# Fitting a minibinder to the toxin CcdB

The site on the bacterial toxin CcdB posed a mixed chemical problem. A partner had to supply backbone hydrogen bonds to an exposed strand edge, cover the nonpolar side chains beside it, and accommodate polar loops that are costly to separate from water.

Target sequence: MSQFTLYKNKDKSSAKTYPYFVNVQSDLLDNLNTRLVIPLTPIDLLDKKAPSHLCPTIHIDEGDFVMLTQQMTSVPVKILTDPVNELSTFRNEIIAAIDFLVTGI

Starting binder, 94 residues: GLVERFEAELPRGLTLEKLQEVFAVMSEVLDDNDGKGGVYLSVFLEYDEERNVLNLVAELRVADPNDPDGLERFEEIARQTAEKMAEVERKLRQ

A model of the two together, with the target as the first chain:
Amino acid sequence: MSQFTLYKNKDKSSAKTYPYFVNVQSDLLDNLNTRLVIPLTPIDLLDKKAPSHLCPTIHIDEGDFVMLTQQMTSVPVKILTDPVNELSTFRNEIIAAIDFLVTGI
Amino acid sequence: GLVERFEAELPRGLTLEKLQEVFAVMSEVLDDNDGKGGVYLSVFLEYDEERNVLNLVAELRVADPNDPDGLERFEEIARQTAEKMAEVERKLRQ
């Protein structure tokens, strides 16, 4: 489960709003039993929020999503059981969003 | 239900690496909190718009506050969480 792997959310209570999580944890910390993740929400669920540097739009085969960087959370590895994509091509955008969260707010 | 919250204010200028180290401190308590006894720990970021600050939050809940085994486990995890949050605060002050 490498950095920038996209996982399907298996929790039925939240999966409609947050169908996917992206792992942003460094591979250097791959021995931990938790992973730092950012949820993705379908762009169609956002009423008037334009994409931003904080919340970039992710266009992939699974659909069009907004990454909700400010909702970063830590989850047990055991819930990350369904890897569906790799977001390495968005690495620079993801890192920039995290940097903006911690430096520009 | 019974809820306890722990917060640590994050300073500006953190790198992703430092942020991950902060979450790694919490990983020990998260790993021990597997939902046993109906006790659940969540660790996440929360932006406080009124104060314009970003917080690391640990939130501990027990599903049935009338279960004495669950309450005992809640108190133990709360102690461990407080210790780890204090460690986070020390790392953030460096």

Every structure and binding outcome described here was computed, and none was measured in an experiment. Each trial edited the best binder so far, called the template. Edited positions always belong to the binder, and residues of CcdB are marked as the target's.

Trial 1. The edits were lysine in place of Leu16, which touched target Ile98, and tyrosine in place of Leu45, which met target Met72 through both backbone and side chain. Predicted binding fell far below that of the starting template, and no reliable bound arrangement emerged. A charge on a nonpolar patch, a bulky ring at the strand pairing, or both may have been responsible.

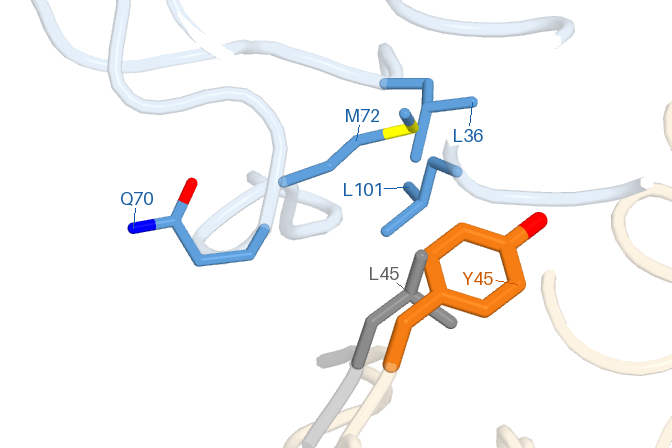
Tyrosine in place of Leu45 near target Met72 and Leu101, with the old side chain gray, the new one orange and target residues blue. Dashes in these pictures mark polar contacts in a single prediction; the text counts only contacts that most of the models share.

Trial 2. Phenylalanine went in place of Arg12, a loop residue that lay against target Ile105 and hydrogen-bonded to its backbone. Bearing this edit, the binder was predicted to bind far less strongly. Its position became uncertain, leaving no contacts to explain the loss, though a rigid aromatic ring may have suited this loop poorly.

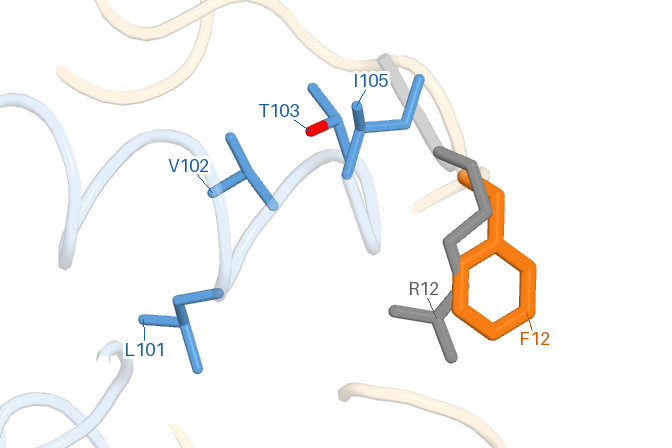
Phenylalanine in place of Arg12, near target Val102, Thr103 and Ile105.

Trial 3. Alanine went in place of Asp31, a residue of the first helix that touched and hydrogen-bonded to target Asn33. The edit strongly favored modelled binding, and this variant became the template. Ala31 still touched target Asn33, while binder Ser27 gained a hydrogen bond to target Thr34. The old hydrogen bond probably had not repaid the cost of stripping water from a carboxylate.

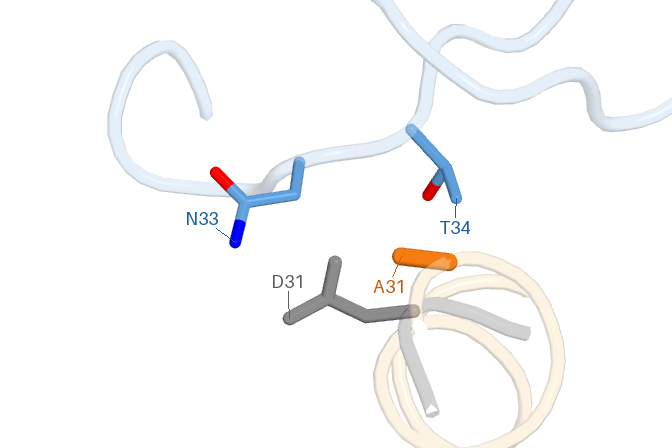
Alanine in place of Asp31, beside target Asn33 and Thr34.

Trial 4. Serine went in place of Gln20, and leucine in place of Phe23. Gln20 had hydrogen-bonded to the target backbone at Val24 and Ser26, while Phe23 rested on target Leu36 and Ser74. In the computed complex, the variant bound far less favorably than the template. It found no dependable placement, perhaps because one or both of the smaller helix side chains fell short of their partners.

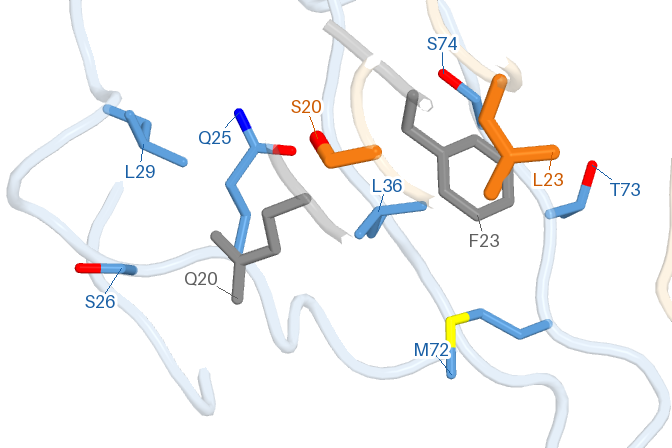
Serine in place of Gln20 and leucine in place of Phe23, near target Ser26, Leu36 and Ser74.

Trial 5. Lysine went in place of Arg12, by now hydrogen-bonded to the backbone of target Gly104, and aspartate in place of Ala31, which touched target Asn33. This variant was expected to bind much less tightly than the template. Its contacts could not be assigned. Reversing the alanine edit was a likely cause, which left the effect of lysine unknown.

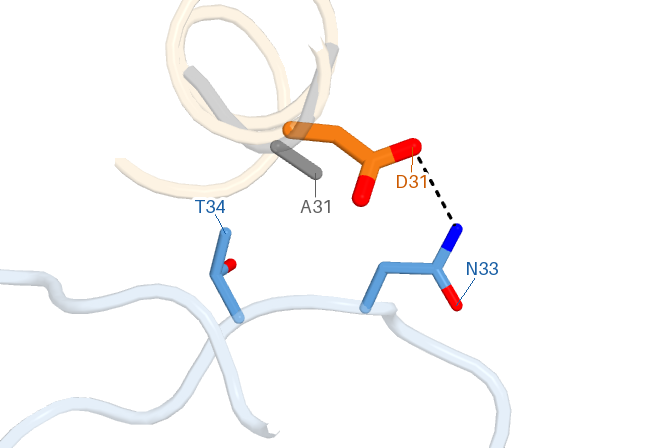
Aspartate in place of Ala31, beside target Asn33 and Thr34.

Trial 6. The edits were tyrosine in place of Phe23, which lay on target Leu36 and Ser74, and histidine in place of Val43, a strand residue whose backbone paired with that serine. They were predicted to leave the binder far less able to bind. No clear complex formed in the model. The added hydroxyl may have been hard to bury, or losing valine may have weakened the strand.

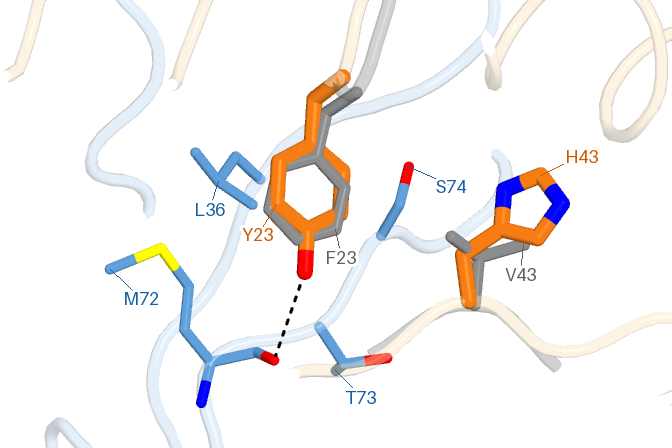
Tyrosine in place of Phe23 and histidine in place of Val43, near target Leu36, Thr73 and Ser74.

Trial 7. Serine went in place of Leu30, a helix residue touching target Thr34 and Ser74, and proline in place of Leu45, the strand partner of target Met72. The computed result was a large loss in binding, with no trustworthy bound structure. Proline lacks a backbone amide hydrogen and plausibly disrupted the strand pairing, although the removal of Leu30 could also have mattered.

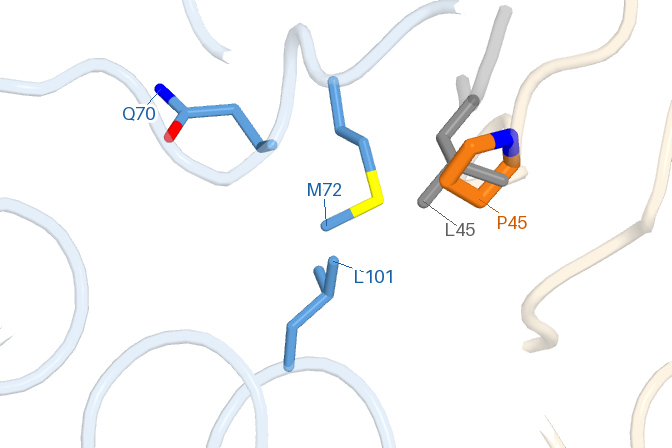
Proline in place of Leu45, near target Gln70, Met72 and Leu101.

Trial 8. Two strand positions changed, with asparagine in place of Asp34, which formed a salt bridge with target Lys78, and methionine in place of Phe44, which touched target Thr73. With these edits, predicted binding strength was about the same, and the template was retained. Asn34 touched target Pro76 instead, and Met44 kept the threonine contact. The salt bridge therefore appeared dispensable.

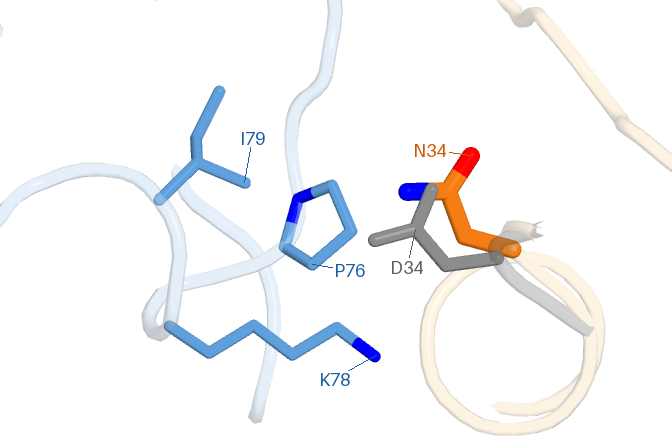
Asparagine in place of Asp34, near target Pro76, Lys78 and Ile79.

Trial 9. Phenylalanine went in place of Leu16, which touched target Ile98, and methionine in place of Ser27, which hydrogen-bonded to target Thr34. Together, these helix edits strongly disfavored modelled binding. Phe16 reached target Val24, Leu36, Met72 and Ile98, but Met27 lay on target Thr34 and Ser74 without the hydrogen bond, and binder Leu30 and Ala31 lost their contacts. Methionine may have pushed that end of the helix away.

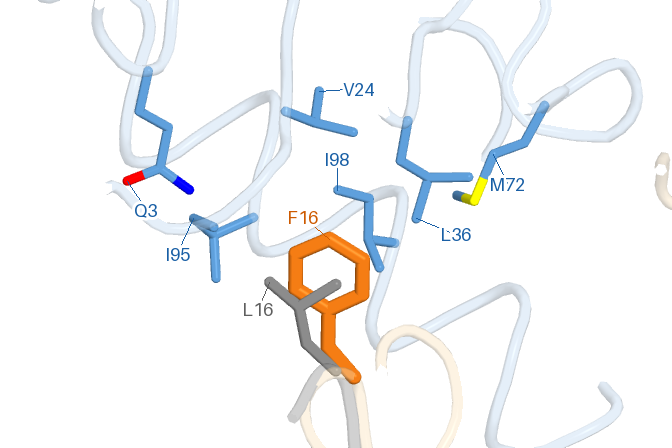
Phenylalanine in place of Leu16, among target Val24, Leu36, Met72 and Ile98.

Trial 10. Valine went in place of Met26, which had no lasting target contact, and aspartate in place of Ala31, next to target Asn33. In the modelled complex, the variant bound far less favorably. Val26 made no lasting contact either. Asp31 regained its hydrogen bond to target Asn33, but binder Ser27 switched its bond from target Thr34 to Ser74, which binder Leu30 no longer touched. Aspartate here again seemed costly, though valine may have contributed.

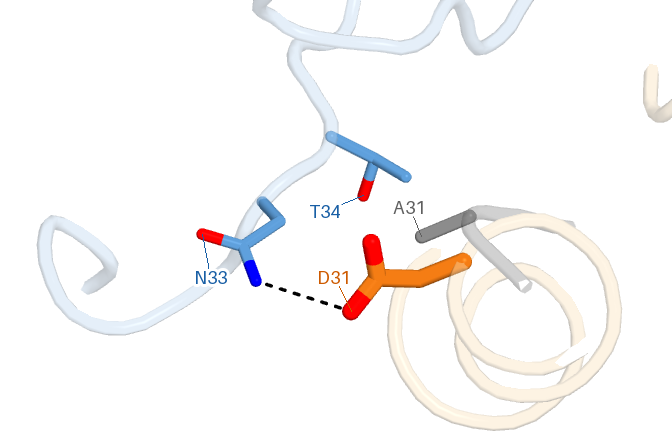
Aspartate in place of Ala31, with target Asn33 and Thr34.

Trial 11. The edits were methionine in place of Leu19, which leaned on target Met72, and tyrosine in place of Phe23, one helical turn away against target Leu36 and Ser74. The variant was predicted to bind much less tightly and could not be placed with confidence. Tyrosine was common to this trial and trial 6, casting suspicion on its hydroxyl, but it was not tested alone.

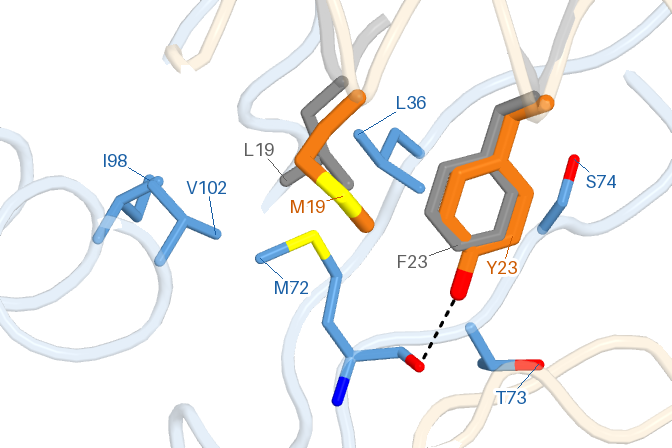
Tyrosine in place of Phe23 and methionine in place of Leu19, near target Leu36, Met72 and Ser74.

Trial 12. Threonine went in place of Arg12, which bonded to the backbone of target Gly104, and tyrosine in place of Asp34, the salt-bridge partner of target Lys78. The binder was expected to remain about as able to bind, so the template stayed. Thr12 only grazed target Val102 and Thr103, while Tyr34 spread over target Pro76, Lys78 and Ile79. Both edits may have been neutral, or broader packing may have offset a lost hydrogen bond.

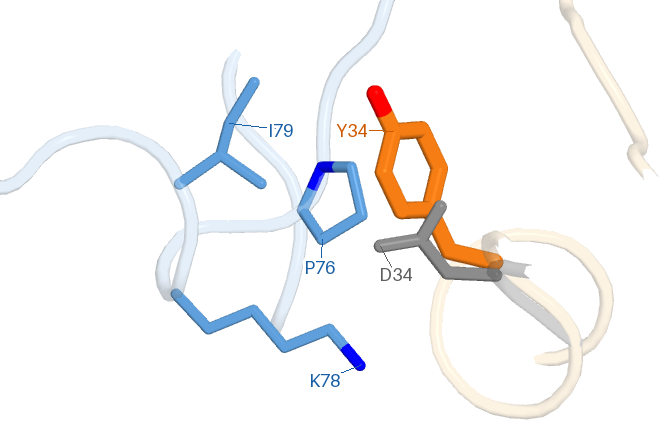
Tyrosine in place of Asp34, near target Pro76, Lys78 and Ile79.

Trial 13. Glutamine went in place of Leu45, which sat against target Met72, and alanine in place of Leu54, which reached target Leu101 from the next strand. Computed binding showed a large loss relative to the template, and the bound geometry was unresolved. Making one leucine polar and shortening the other probably left this nonpolar surface poorly covered.

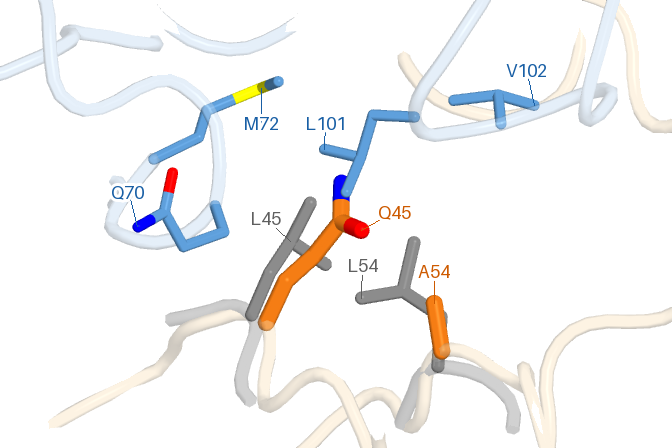
Glutamine in place of Leu45 and alanine in place of Leu54, near target Met72, Leu101 and Val102.

Trial 14. Alanine went in place of Leu14, a loop residue that brushed target Val102, and phenylalanine in place of Leu19, which contacted target Met72. Carrying both, the binder was predicted to bind far less strongly. It had no convincing position on the target. The ring may have crowded the methionine, or alanine may have left a gap beneath the loop.

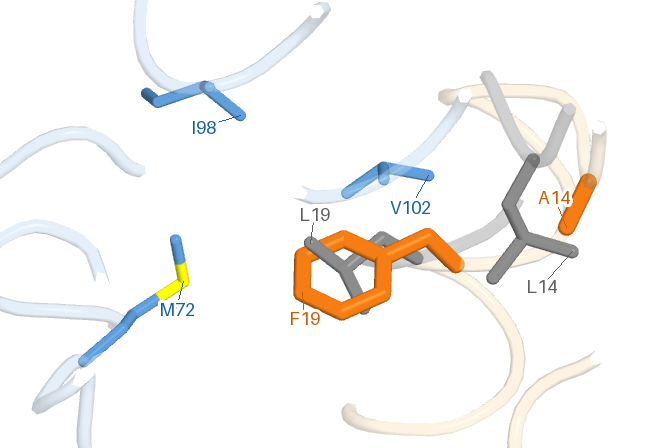
Phenylalanine in place of Leu19 and alanine in place of Leu14, near target Met72, Ile98 and Val102.

Trial 15. The edits were lysine in place of Leu16 and phenylalanine in place of Leu54, whose respective partners were Ile98 and Leu101 on a target helix. The pair heavily disfavored predicted binding, and no interface could be defined. As in trial 1, burying the lysine's charge was a plausible penalty, though crowding at position 54 could not be excluded.

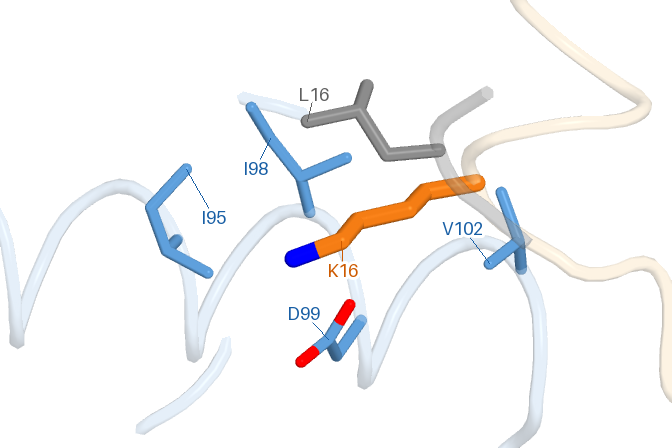
Lysine in place of Leu16, near target Ile95, Ile98, Asp99 and Val102.

Trial 16. Phenylalanine went in place of Asp34, still paired with target Lys78, and valine in place of Leu45, against target Met72. In the computed complex, this variant bound more favorably, and it became the template. Phe34 traded the salt bridge for packing across target Pro76, Lys78 and Ile79, while Val45 preserved both the backbone bond and the side-chain contact. The gain could have come from added nonpolar burial, valine's preference for strands, or both.

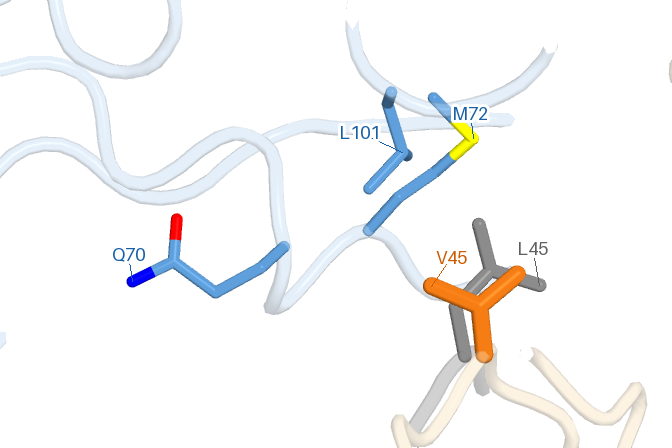
Valine in place of Leu45, near target Gln70, Met72 and Leu101.

Trial 17. Isoleucine went in place of Leu14, which skimmed target Val102 and Thr103, and aspartate in place of Ser27, which hydrogen-bonded to target Thr34. The variant was predicted to bind more tightly and was carried forward as the template. Ile14 settled against target Val102. Asp27 kept the bond to target Thr34, touched target Leu32, and added hydrogen bonds to the target backbone at Asn33 and Thr34. Those backbone partners may have repaid the carboxylate's loss of water, although neither edit was isolated.

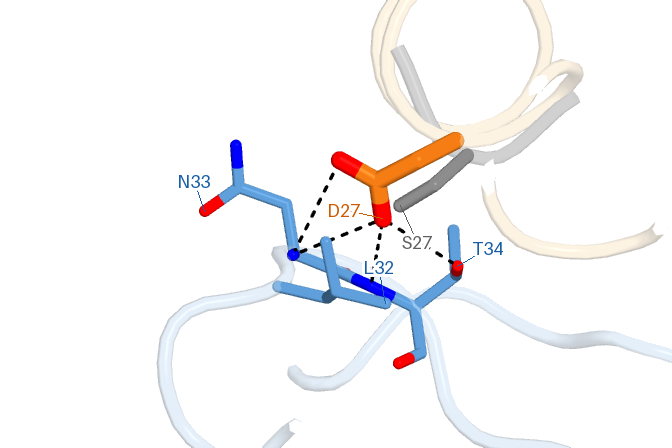
Aspartate in place of Ser27, beside target Leu32, Asn33 and Thr34.

Trial 18. Phenylalanine went in place of both Leu16, which touched target Ile98, and Met26, which had no persistent target contact. The edits were expected to leave the binder better able to bind, and both were kept. Phe16 again spanned target Val24, Leu36, Met72 and Ile98, while Phe26 found no steady partner on the target. Fuller coverage of this patch was the likely benefit, and by inference Met27 was the problem in trial 9. However, the template had changed since then, and Phe26 could have acted indirectly.

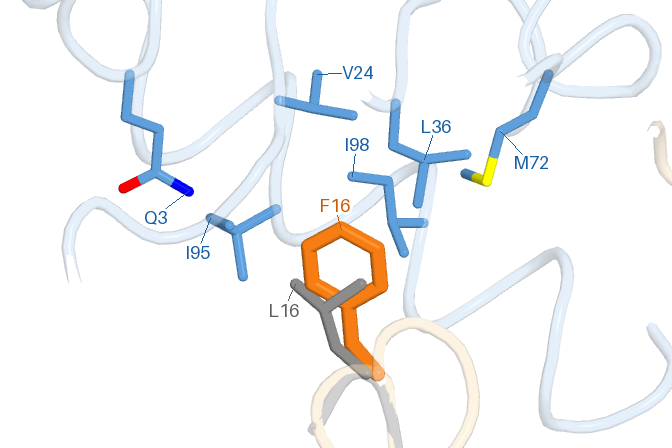
Phenylalanine in place of Leu16, with target Val24, Leu36, Met72 and Ile98.

The design from trial 18 was the best overall, with a confidently modelled interface and far better predicted binding than the start. It carried the new residues Ile14, Phe16, Phe26, Asp27, Ala31, Phe34 and Val45.

Final sequence: GLVERFEAELPRGITFEKLQEVFAVFDEVLADNFGKGGVYLSVFVEYDEERNVLNLVAELRVADPNDPDGLERFEEIARQTAEKMAEVERKLRQ

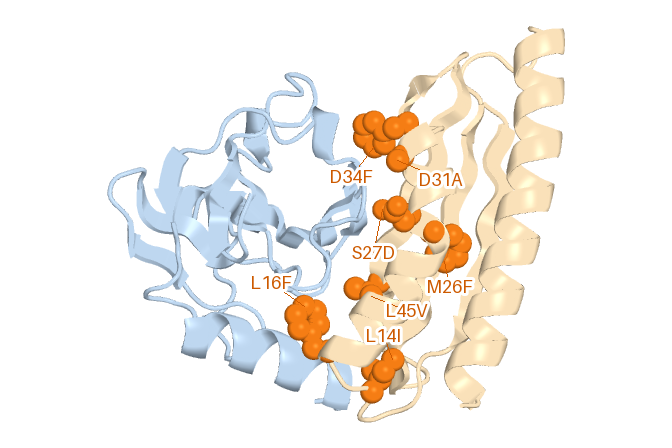
The whole final complex, with the target pale blue, the binder pale orange and the side chains that differ from the start as orange spheres.

Taken together, the predictions favored a binder that paired a strand with the target's edge and laid a helix alongside it. Binder Val43 and Val45 supplied backbone hydrogen bonds along target Met72 to Ser74, and compact, nonpolar strand formers suited these positions. Binder position 44 appeared to accept either phenylalanine or methionine.

Around that pairing, the predictions favored nonpolar cover. Binder Phe16, Leu19 and Phe23 shared the patch formed by target Val24, Leu36, Met72 and Ile98. Binder Ile14 and Leu54 met the target helix around Val102, binder Leu30 lay on target Thr34 and Ser74, and binder Phe34 covered target Pro76 and Ile79 with no need for a salt bridge. Polar side chains were favored where they reached target backbone, as binder Gln20 did at target Ser26 and binder Asp27 did at target Asn33 and Thr34. One turn further along the binder helix, alanine was preferred at position 31.

The clearest things to avoid in the binder, each supported by a single-edit prediction, were aspartate at 31 and phenylalanine at 12. Paired edits argued more tentatively against lysine at 16, methionine at 27, tyrosine, proline or glutamine at 45, and the replacements tried for Leu19, Gln20, Phe23, Leu30, Val43 and Leu54.